A nanobody against a DUF2188 domain

The starting design is a nanobody that lays its CDR3 loop along a strand of its target, a DUF2188 domain-containing protein from Actinomycetes.

Target: MPNNNRRDVSPNSGNGWKVTKPGASKPTATSRTQSGAEKIAKKQTSDAGGGQVYIHNPKGVIRDADTVKPGNESPRKDTKPRSTDEP

Starting design: QVKLEESGGGLVQAGRSLRLSCAASEHLSSMLLLGWFRQAPGKERESVAVIDGELSTPSYADSVKGRFTISRDNAKKTLYLQMNSLKPEDTAVYYCAAHTRYQKTGFSWGQGTQVTVSS

This is the structural model for those sequences.
Amino acid sequence: MPNNNRRDVSPNSGNGWKVTKPGASKPTATSRTQSGAEKIAKKQTSDAGGGQVYIHNPKGVIRDADTVKPGNESPRKDTKPRSTDEP
Amino acid sequence: QVKLEESGGGLVQAGRSLRLSCAASEHLSSMLLLGWFRQAPGKERESVAVIDGELSTPSYADSVKGRFTISRDNAKKTLYLQMNSLKPEDTAVYYCAAHTRYQKTGFSWGQGTQVTVSS
Repeated sequence: MPNNNRRDVSPNSGNGWKVTKPGASKPTATSRTQSGAEKIAKKQTSDAGGGQVYIHNPKGVIRDADTVKPGNESPRKDTKPRSTDEP
Repeated sequence: QVKLEESGGGLVQAGRSLRLSCAASEHLSSMLLLGWFRQAPGKERESVAVIDGELSTPSYADSVKGRFTISRDNAKKTLYLQMNSLKPEDTAVYYCAAHTRYQKTGFSWGQGTQVTVSS
């Protein structure tokens, strides 16, 4: 079964960047910037129990990866992309 | 920590082929991502071909599609990059890369193998 905790950050078809789960056609979030989408993806993955965030280049090939700890992870504040109000 | 060792690089004439190999210290099935990256002098390292361990379809940079093929031999713990129809623009240091679940960020990298394509 696919890992429900994983999120992929990739270019959106129109403009900007999207966060997706493996196998899903509909994004769980979007952002105008890659760094914004990364922050959202890390938060979603952390909240889901930890897992992987894979970052794709503009052509869709994975270029970087992060392992994200479960939801109580950061000693720095949770000053997070959840303020983006994305789905 | 997984150890990766590349081989098969060298000097080759444009239009010819090379196969790169990457020996891993662990079974390839334990790795979440496996891939080849390259870095030409003065340029940033770029992804060339990546296999997602959960998905079976490899992804390729547009510049190498149709010419390069990534593959693996689980019994030999070896990842391959078959490079056909080489061009001078393919000249770079090629790195094998793996991401495992116990890494916090990024990839484990091999030391690289030089590929030089002469015109």

Numbering is sequential along each chain, not by an antibody scheme. CDR3 follows the target from Arg63 to Thr67, CDR1 rests on its Gln52, Tyr54 and Ile62, and CDR2 reaches its Arg6 and Val61. Nothing here is assayed: structures and binding effects are all model predictions. Each step alters the template, the best design so far.

Problem. The binder's Leu32 packs on the target's Gln52, Leu33 on Tyr54 and Ile62, and Thr105 hydrogen-bonds to Asp66. True or false: changing leucine 32 to glycine, leucine 33 to methionine and threonine 105 to methionine affects binding very little.

Solution. False; predicted binding deteriorates, and no reliable pose emerges. Glycine removes a packing side chain and methionine lacks threonine's hydroxyl, so either could contribute.

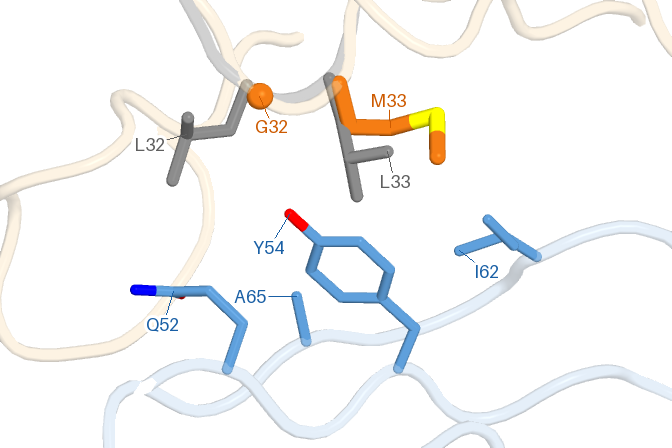
Leucine 32 to glycine and leucine 33 to methionine, overlaid on the template's pose near Gln52, Tyr54 and Ile62, with old side chains gray, new ones orange and target residues blue. The close-ups each come from a single predicted structure, whose polar contacts are dashed; the text counts only contacts that most of the models share.

Problem. The binder's Gly106 shares a backbone hydrogen bond with the target's Ala65, and Phe107 lies against Arg63 and Asp64. Say what glycine 106 to serine with phenylalanine 107 to leucine does to the interaction.

Solution. It loosens the modelled interaction, leaving the placement uncertain. Serine may restrict the backbone, or leucine may cover the strand less well than a ring.

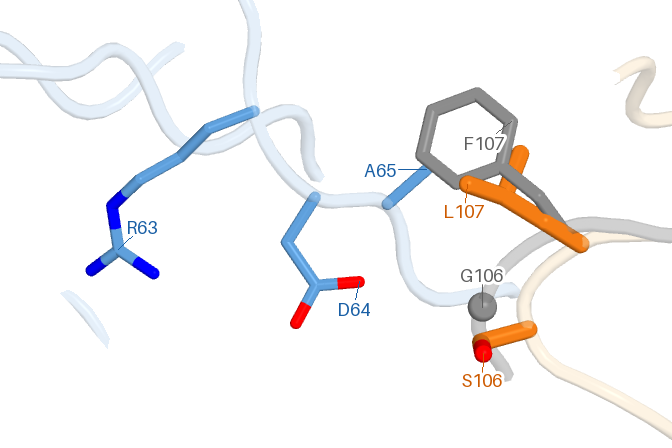
Glycine 106 to serine and phenylalanine 107 to leucine, overlaid on the template's pose by target Arg63, Asp64 and Ala65.

Problem. The binder's Leu32 touches the target's Gln52, and Ser59 touches Val61. Verdict on leucine 32 to histidine with serine 59 to arginine?

Solution. Detrimental, by prediction, with no dependable pose. Both changes bring larger polar groups to packing sites, which may suit them poorly.

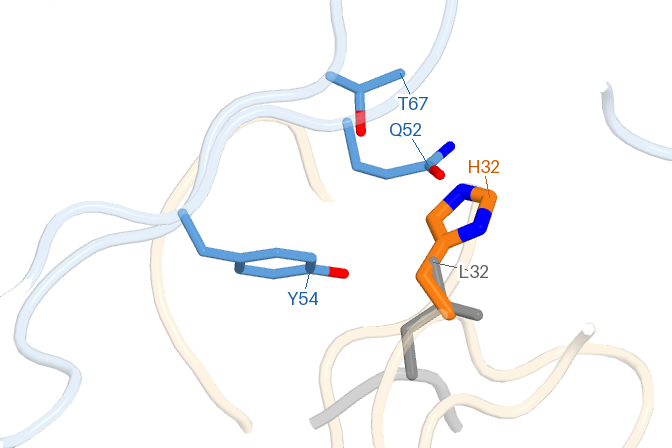
Leucine 32 to histidine, with target Gln52, Tyr54 and Thr67.

Problem. The binder's Leu32 meets the target's Gln52, Val50 meets Val61 and Ile62, and Thr105 bonds to Asp66. Would a variant with leucine 32 to arginine, valine 50 to threonine and threonine 105 to tyrosine bind less well than the template?

Solution. Yes, less well in the model, which cannot place it firmly. Added polarity at packing sites is one possible cause, tyrosine's bulk another.

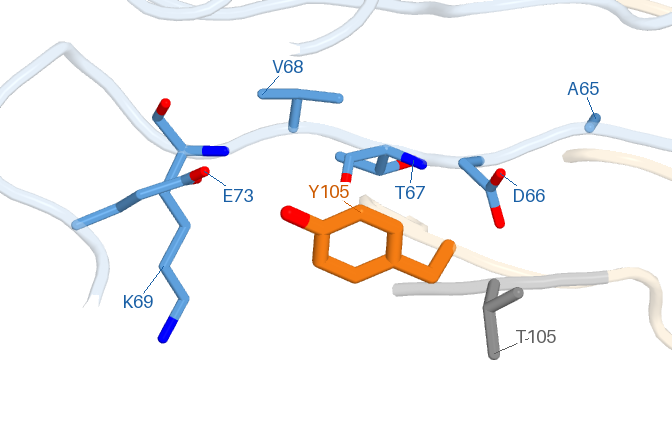
Threonine 105 to tyrosine, overlaid on the template's pose near target Asp66, Thr67 and Lys69.

Problem. The binder's Ser59 sits on the target's Val61, and Phe107 on Arg63 and Asp64. Does serine 59 to arginine with phenylalanine 107 to leucine cost us anything?

Solution. Yes, predicted binding is lost, and the pose is unresolved. Both changes have appeared in losing variants before, but never alone, so we cannot divide the blame.

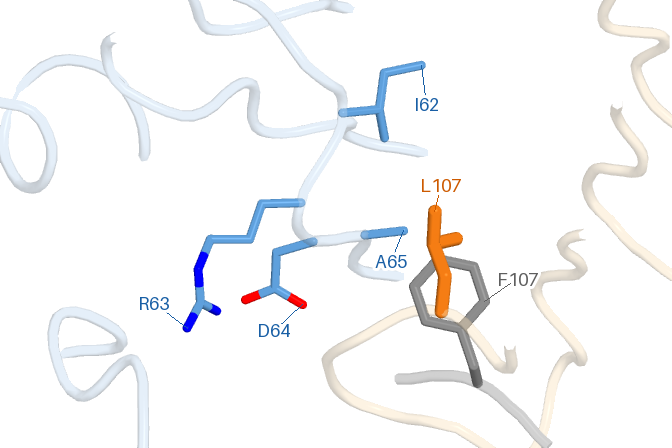
Phenylalanine 107 to leucine, beside target Arg63, Asp64 and Ala65.

Problem. The binder's Asp52 forms a salt bridge with the target's Arg6, and Thr105 bonds to Asp66. Were it to carry aspartate 52 to tryptophan and threonine 105 to lysine, how would it fare?

Solution. Likely worse than the template, with no convincing pose. Tryptophan gives up the charge that complements Arg6, a plausible cost. The starting design remains our template.

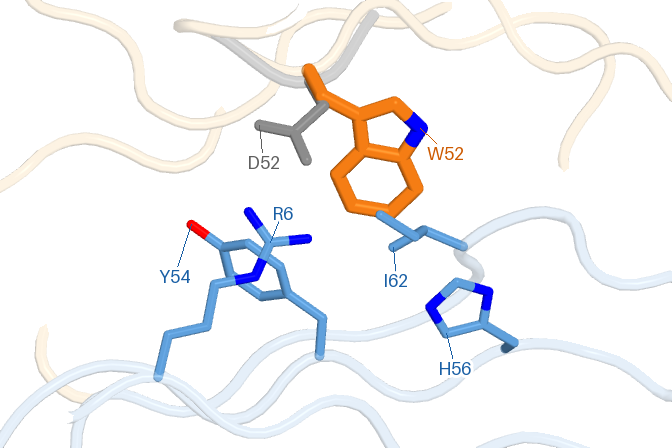
Aspartate 52 to tryptophan, overlaid on the template's pose near target Arg6, Tyr54 and Ile62.

Problem. The binder's Leu32 packs on the target's Gln52, and Leu33 on Tyr54 and Ile62. Its Lys104 pairs backbones with Thr67 and lies near the target's Lys69. True or false: changing leucine 32 to isoleucine, leucine 33 to isoleucine and lysine 104 to proline matters very little.

Solution. False; predicted binding improves, and this becomes the template. Ile32 reaches Tyr54 as well as Gln52, Ile33 keeps leucine's partners, and Pro104 only grazes Thr67. The binder's His99 trades its bond to Gln52 for bonding and packing with Tyr54. Closer packing around that ring and relief of lysine repulsion may both help, although Val50 leaves the target's Ile62 and the binder's Asp52 nears the like-charged Asp8.

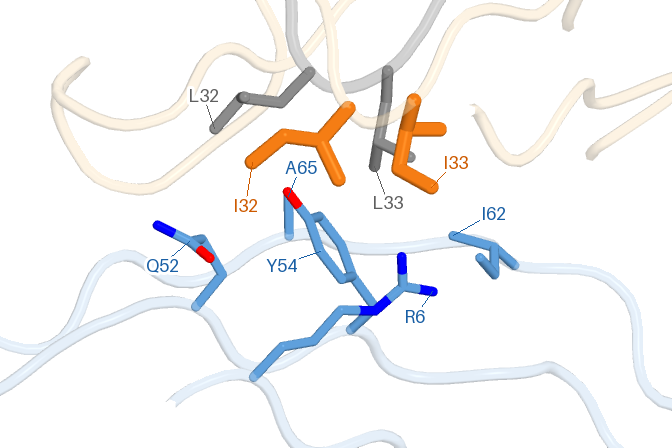
Leucines 32 and 33 to isoleucine, with target Gln52, Tyr54 and Ile62.

Problem. The binder's Phe107 now covers the target's Arg63, Asp64 and Ala65. Say what phenylalanine 107 to methionine does to the interaction.

Solution. It greatly loosens the predicted interaction, and no credible pose remains. This change stands alone, so hydrophobicity by itself seems insufficient here. A flexible chain probably cannot replace the broad, rigid ring.

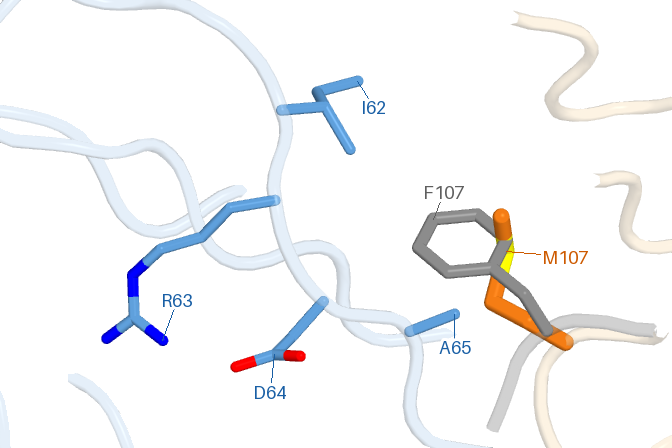
Phenylalanine 107 to methionine, overlaid on the template's pose along target Ile62 to Ala65.

Problem. The binder's His99 bonds to the target's Tyr54 and Thr67 and packs on Tyr54 and Ala65, while Phe107 spans Arg63 to Ala65. Verdict on histidine 99 to glycine with phenylalanine 107 to tyrosine?

Solution. Strongly detrimental in the model, with no settled pose. Glycine deletes a side chain linking target strands, which could suffice, so tyrosine's own effect is unknown.

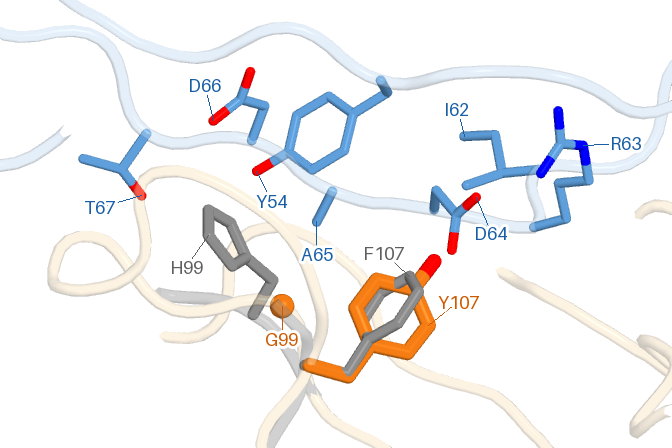
Histidine 99 to glycine and phenylalanine 107 to tyrosine, overlaid on the template's pose near target Tyr54, Ala65 and Thr67.

Problem. In this template the binder's Glu54 rests on the target's Pro22, while Thr105 packs on Asp66 and bonds to the backbone of Thr67. Would a variant with glutamate 54 to leucine and threonine 105 to histidine bind less well?

Solution. No, it is predicted to bind better, and we keep both changes. Leu54 packs on the target's Arg6, His105 bonds to Thr67 through its own backbone, and His99 adds packing on Gln52. The binder's Gly106 loses its bond to Ala65, and Phe107 leaves Arg63. Glutamate was no longer in a salt bridge, so a nonpolar replacement may suit that spot.

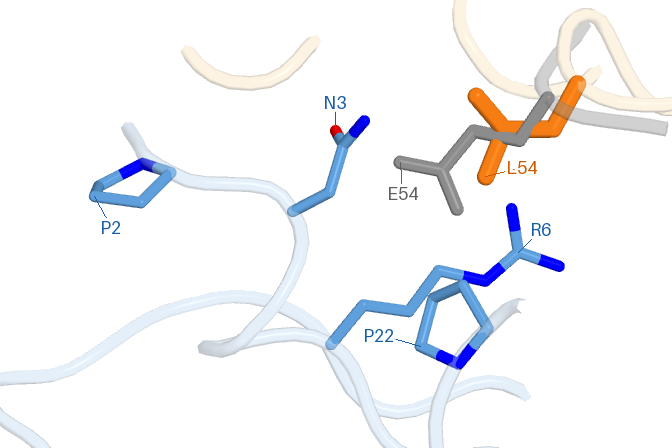
Glutamate 54 to leucine, with target Arg6 and Pro22.

Problem. The binder's Ile33 packs on the target's Tyr54 and Ile62, and the backbone of His105 bonds to Thr67. Does isoleucine 33 to leucine with histidine 105 to lysine cost us anything?

Solution. Yes, much predicted binding is lost, along with any clear pose. Leucine made these contacts at the start, but its different branching may fit the present interface poorly. The lysine could also contribute.

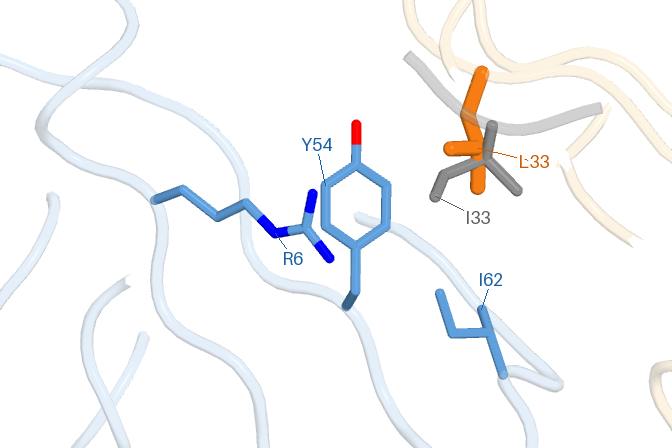
Isoleucine 33 to leucine, near target Arg6, Tyr54 and Ile62.

Problem. The binder's Gln103 and His105 both bond to the target's Thr67 through their backbones. Were it to carry glutamine 103 to aspartate and histidine 105 to lysine, how would it fare?

Solution. Likely better, and this becomes the template. Both contacts persist, and Lys105 also pairs backbone to backbone with Thr67, perhaps because the loop aligns better. Lysine is acceptable in this company, which shifts suspicion for the previous step toward Leu33.

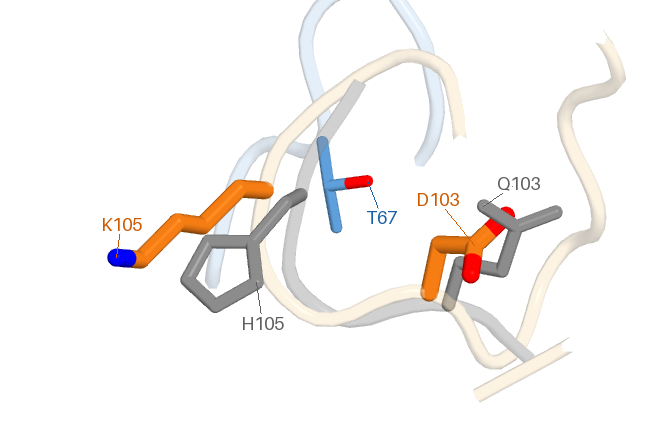
Glutamine 103 to aspartate and histidine 105 to lysine, beside target Thr67.

Problem. The binder's Asp103 holds the target's Thr67 by its backbone, and Phe107 lies on Asp64 and Ala65. True or false: changing aspartate 103 to serine and phenylalanine 107 to alanine affects binding very little.

Solution. False; computed binding deteriorates sharply, and the pose is in doubt. Serine could keep a backbone bond, so the missing ring is the likelier cause, as the methionine variant suggests.

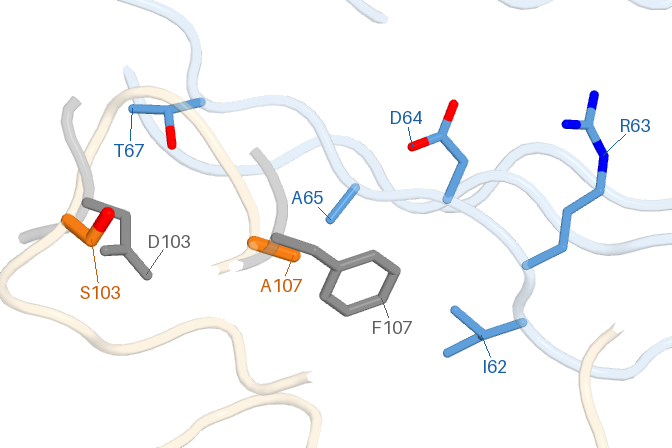
Aspartate 103 to serine and phenylalanine 107 to alanine, overlaid on the template's pose near target Asp64, Ala65 and Thr67.

Problem. The binder's Ser59 touches the target's Val61. Say what serine 59 to asparagine does to the interaction.

Solution. Nothing notable; the predicted interaction holds. Asn59 touches the same valine, suggesting room for another modest polar side chain. The template keeps serine.

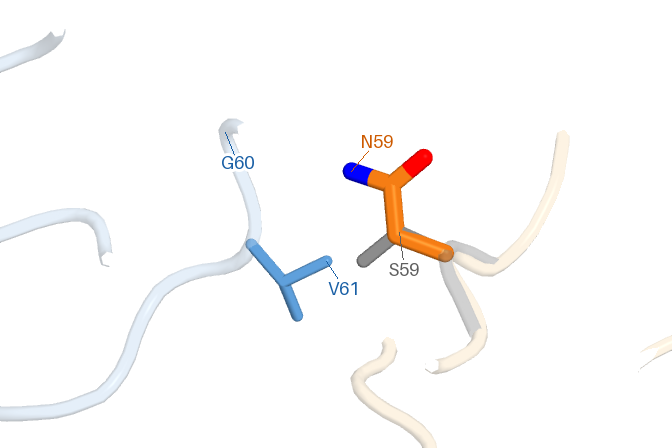
Serine 59 to asparagine, beside target Gly60 and Val61.

Problem. The binder's Ile33 contacts the target's Tyr54 and Ile62, while His99 packs on Gln52, Tyr54 and Ala65 and bonds to Tyr54 and Thr67. Verdict on isoleucine 33 to leucine with histidine 99 to threonine?

Solution. Heavily detrimental, by prediction, with no trustworthy pose. Threonine is probably too short to span histidine's partners, and Leu33 is already suspect.

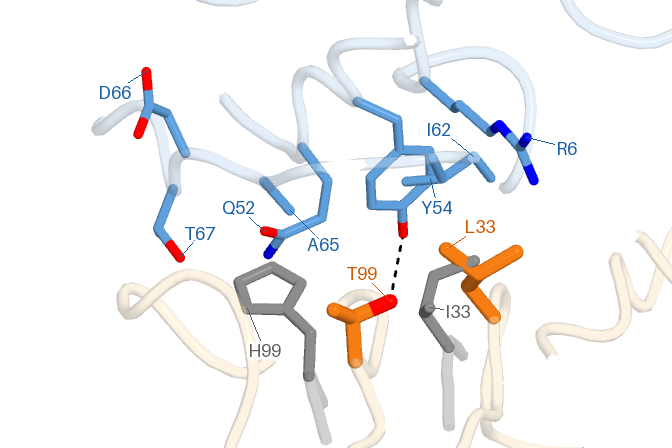
Isoleucine 33 to leucine and histidine 99 to threonine, with target Gln52, Tyr54, Ile62 and Thr67.

Problem. The binder's Pro58, in CDR2, has no lasting contact with the target. Would a variant with proline 58 to threonine bind less well?

Solution. No, it is expected to bind better, and it becomes the template. Thr58 makes no lasting contact either, but the binder's Leu55 now packs on the target's Pro22 as Leu54 leaves Arg6. Releasing proline's backbone constraint may let the loop settle differently.

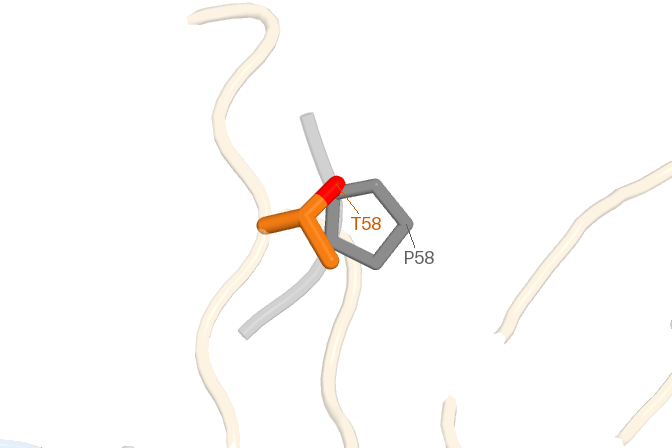
Proline 58 to threonine, with no target residue near enough to draw.

Problem. The binder's Lys105 bonds to the target's Thr67 through its backbone. Does lysine 105 to asparagine cost us anything?

Solution. No cost; modelled binding holds. Asn105 makes the same bonds, so the backbone appears to matter more than the charge. The template keeps lysine.

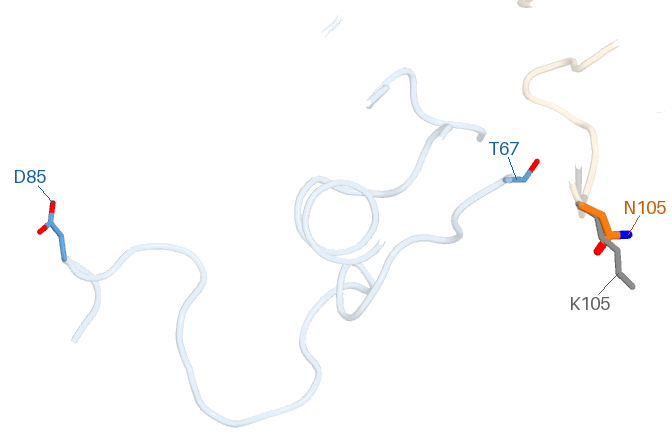
Lysine 105 to asparagine, with target Thr67 and Asp85.

Problem. The binder's His99 links the target's Gln52, Tyr54, Ala65 and Thr67, Arg101 brushes Asn3 and Gln52, and Asp103 bonds to Thr67. Were it to carry histidine 99 to lysine, arginine 101 to proline and aspartate 103 to leucine, how would it fare?

Solution. Likely far worse, with no secure placement. Lysine lacks histidine's flat, hydrogen-bonding ring, and proline may distort the loop, but the effects cannot be separated.

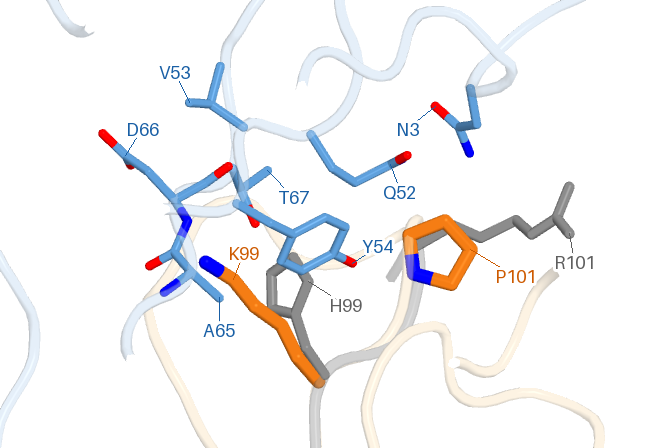
Histidine 99 to lysine and arginine 101 to proline, overlaid on the template's pose near target Gln52, Tyr54 and Thr67.

Problem. The binder's Ile33 packs on the target's Tyr54 and Ile62, Arg101 skims Asn3 and Gln52, and Asp103 bonds to Thr67. True or false: changing isoleucine 33 to aspartate, arginine 101 to threonine and aspartate 103 to asparagine matters very little.

Solution. False; predicted binding deteriorates badly, and no firm pose is found. Placing a charge against a hydrophobic patch is the most plausible cause, though it is not tested alone.

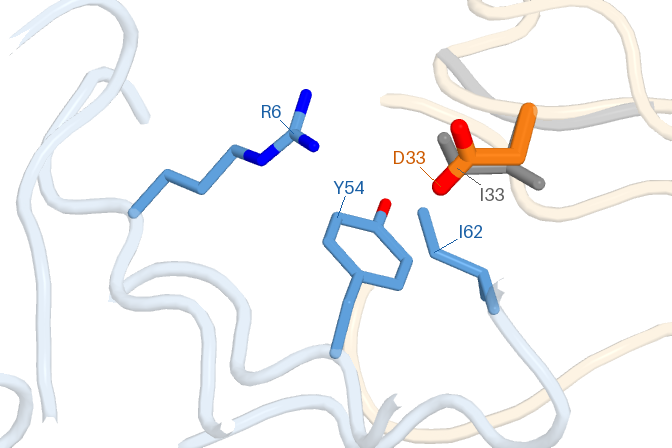
Isoleucine 33 to aspartate, overlaid on the template's pose near target Arg6, Tyr54 and Ile62.

The best design is the template that gained Thr58, and it also carries Ile32, Ile33, Leu54, Asp103, Pro104 and Lys105. It is predicted to bind far better than the start, with a confidently modelled interface.

Final design: QVKLEESGGGLVQAGRSLRLSCAASEHLSSMIILGWFRQAPGKERESVAVIDGLLSTTSYADSVKGRFTISRDNAKKTLYLQMNSLKPEDTAVYYCAAHTRYDPKGFSWGQGTQVTVSS

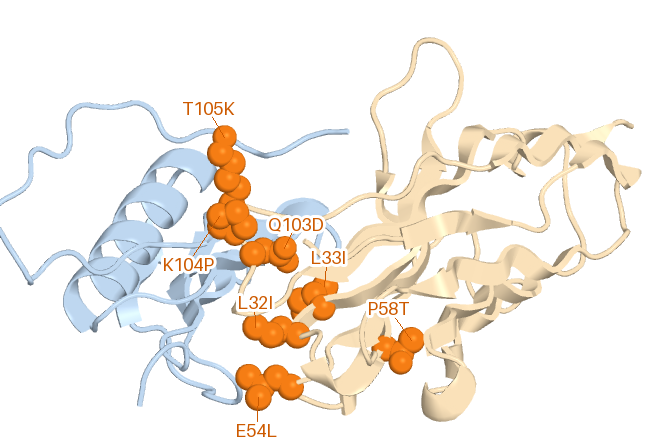
The final complex, with the target pale blue, the binder pale orange and side chains that differ from the start as orange spheres.

What does this target want? The predictions favor branched hydrophobic side chains, isoleucine here, at binder positions 32 and 33 against the target's Gln52, Tyr54 and Ile62. They favor histidine at 99, linking Tyr54 to Thr67, and phenylalanine at 107 over Asp64 and Ala65. Positions 103 and 105 hold Thr67 through their backbones, and 105 accepts lysine or asparagine.

Around this core, the favored binder sets Leu54 and Leu55 on the target's Pro22, threonine rather than proline at 58, and serine or asparagine at 59 beside Val61. It retains Asp52 and Asp62 for salt bridges to the target's Arg6 and Lys59.

The clearest predicted warning is against exchanging the ring of Phe107 for a flexible chain. Replacing His99 or Asp52, putting charge at 32 or 33, and returning 33 to leucine also look unwise, though that evidence comes only from combined changes.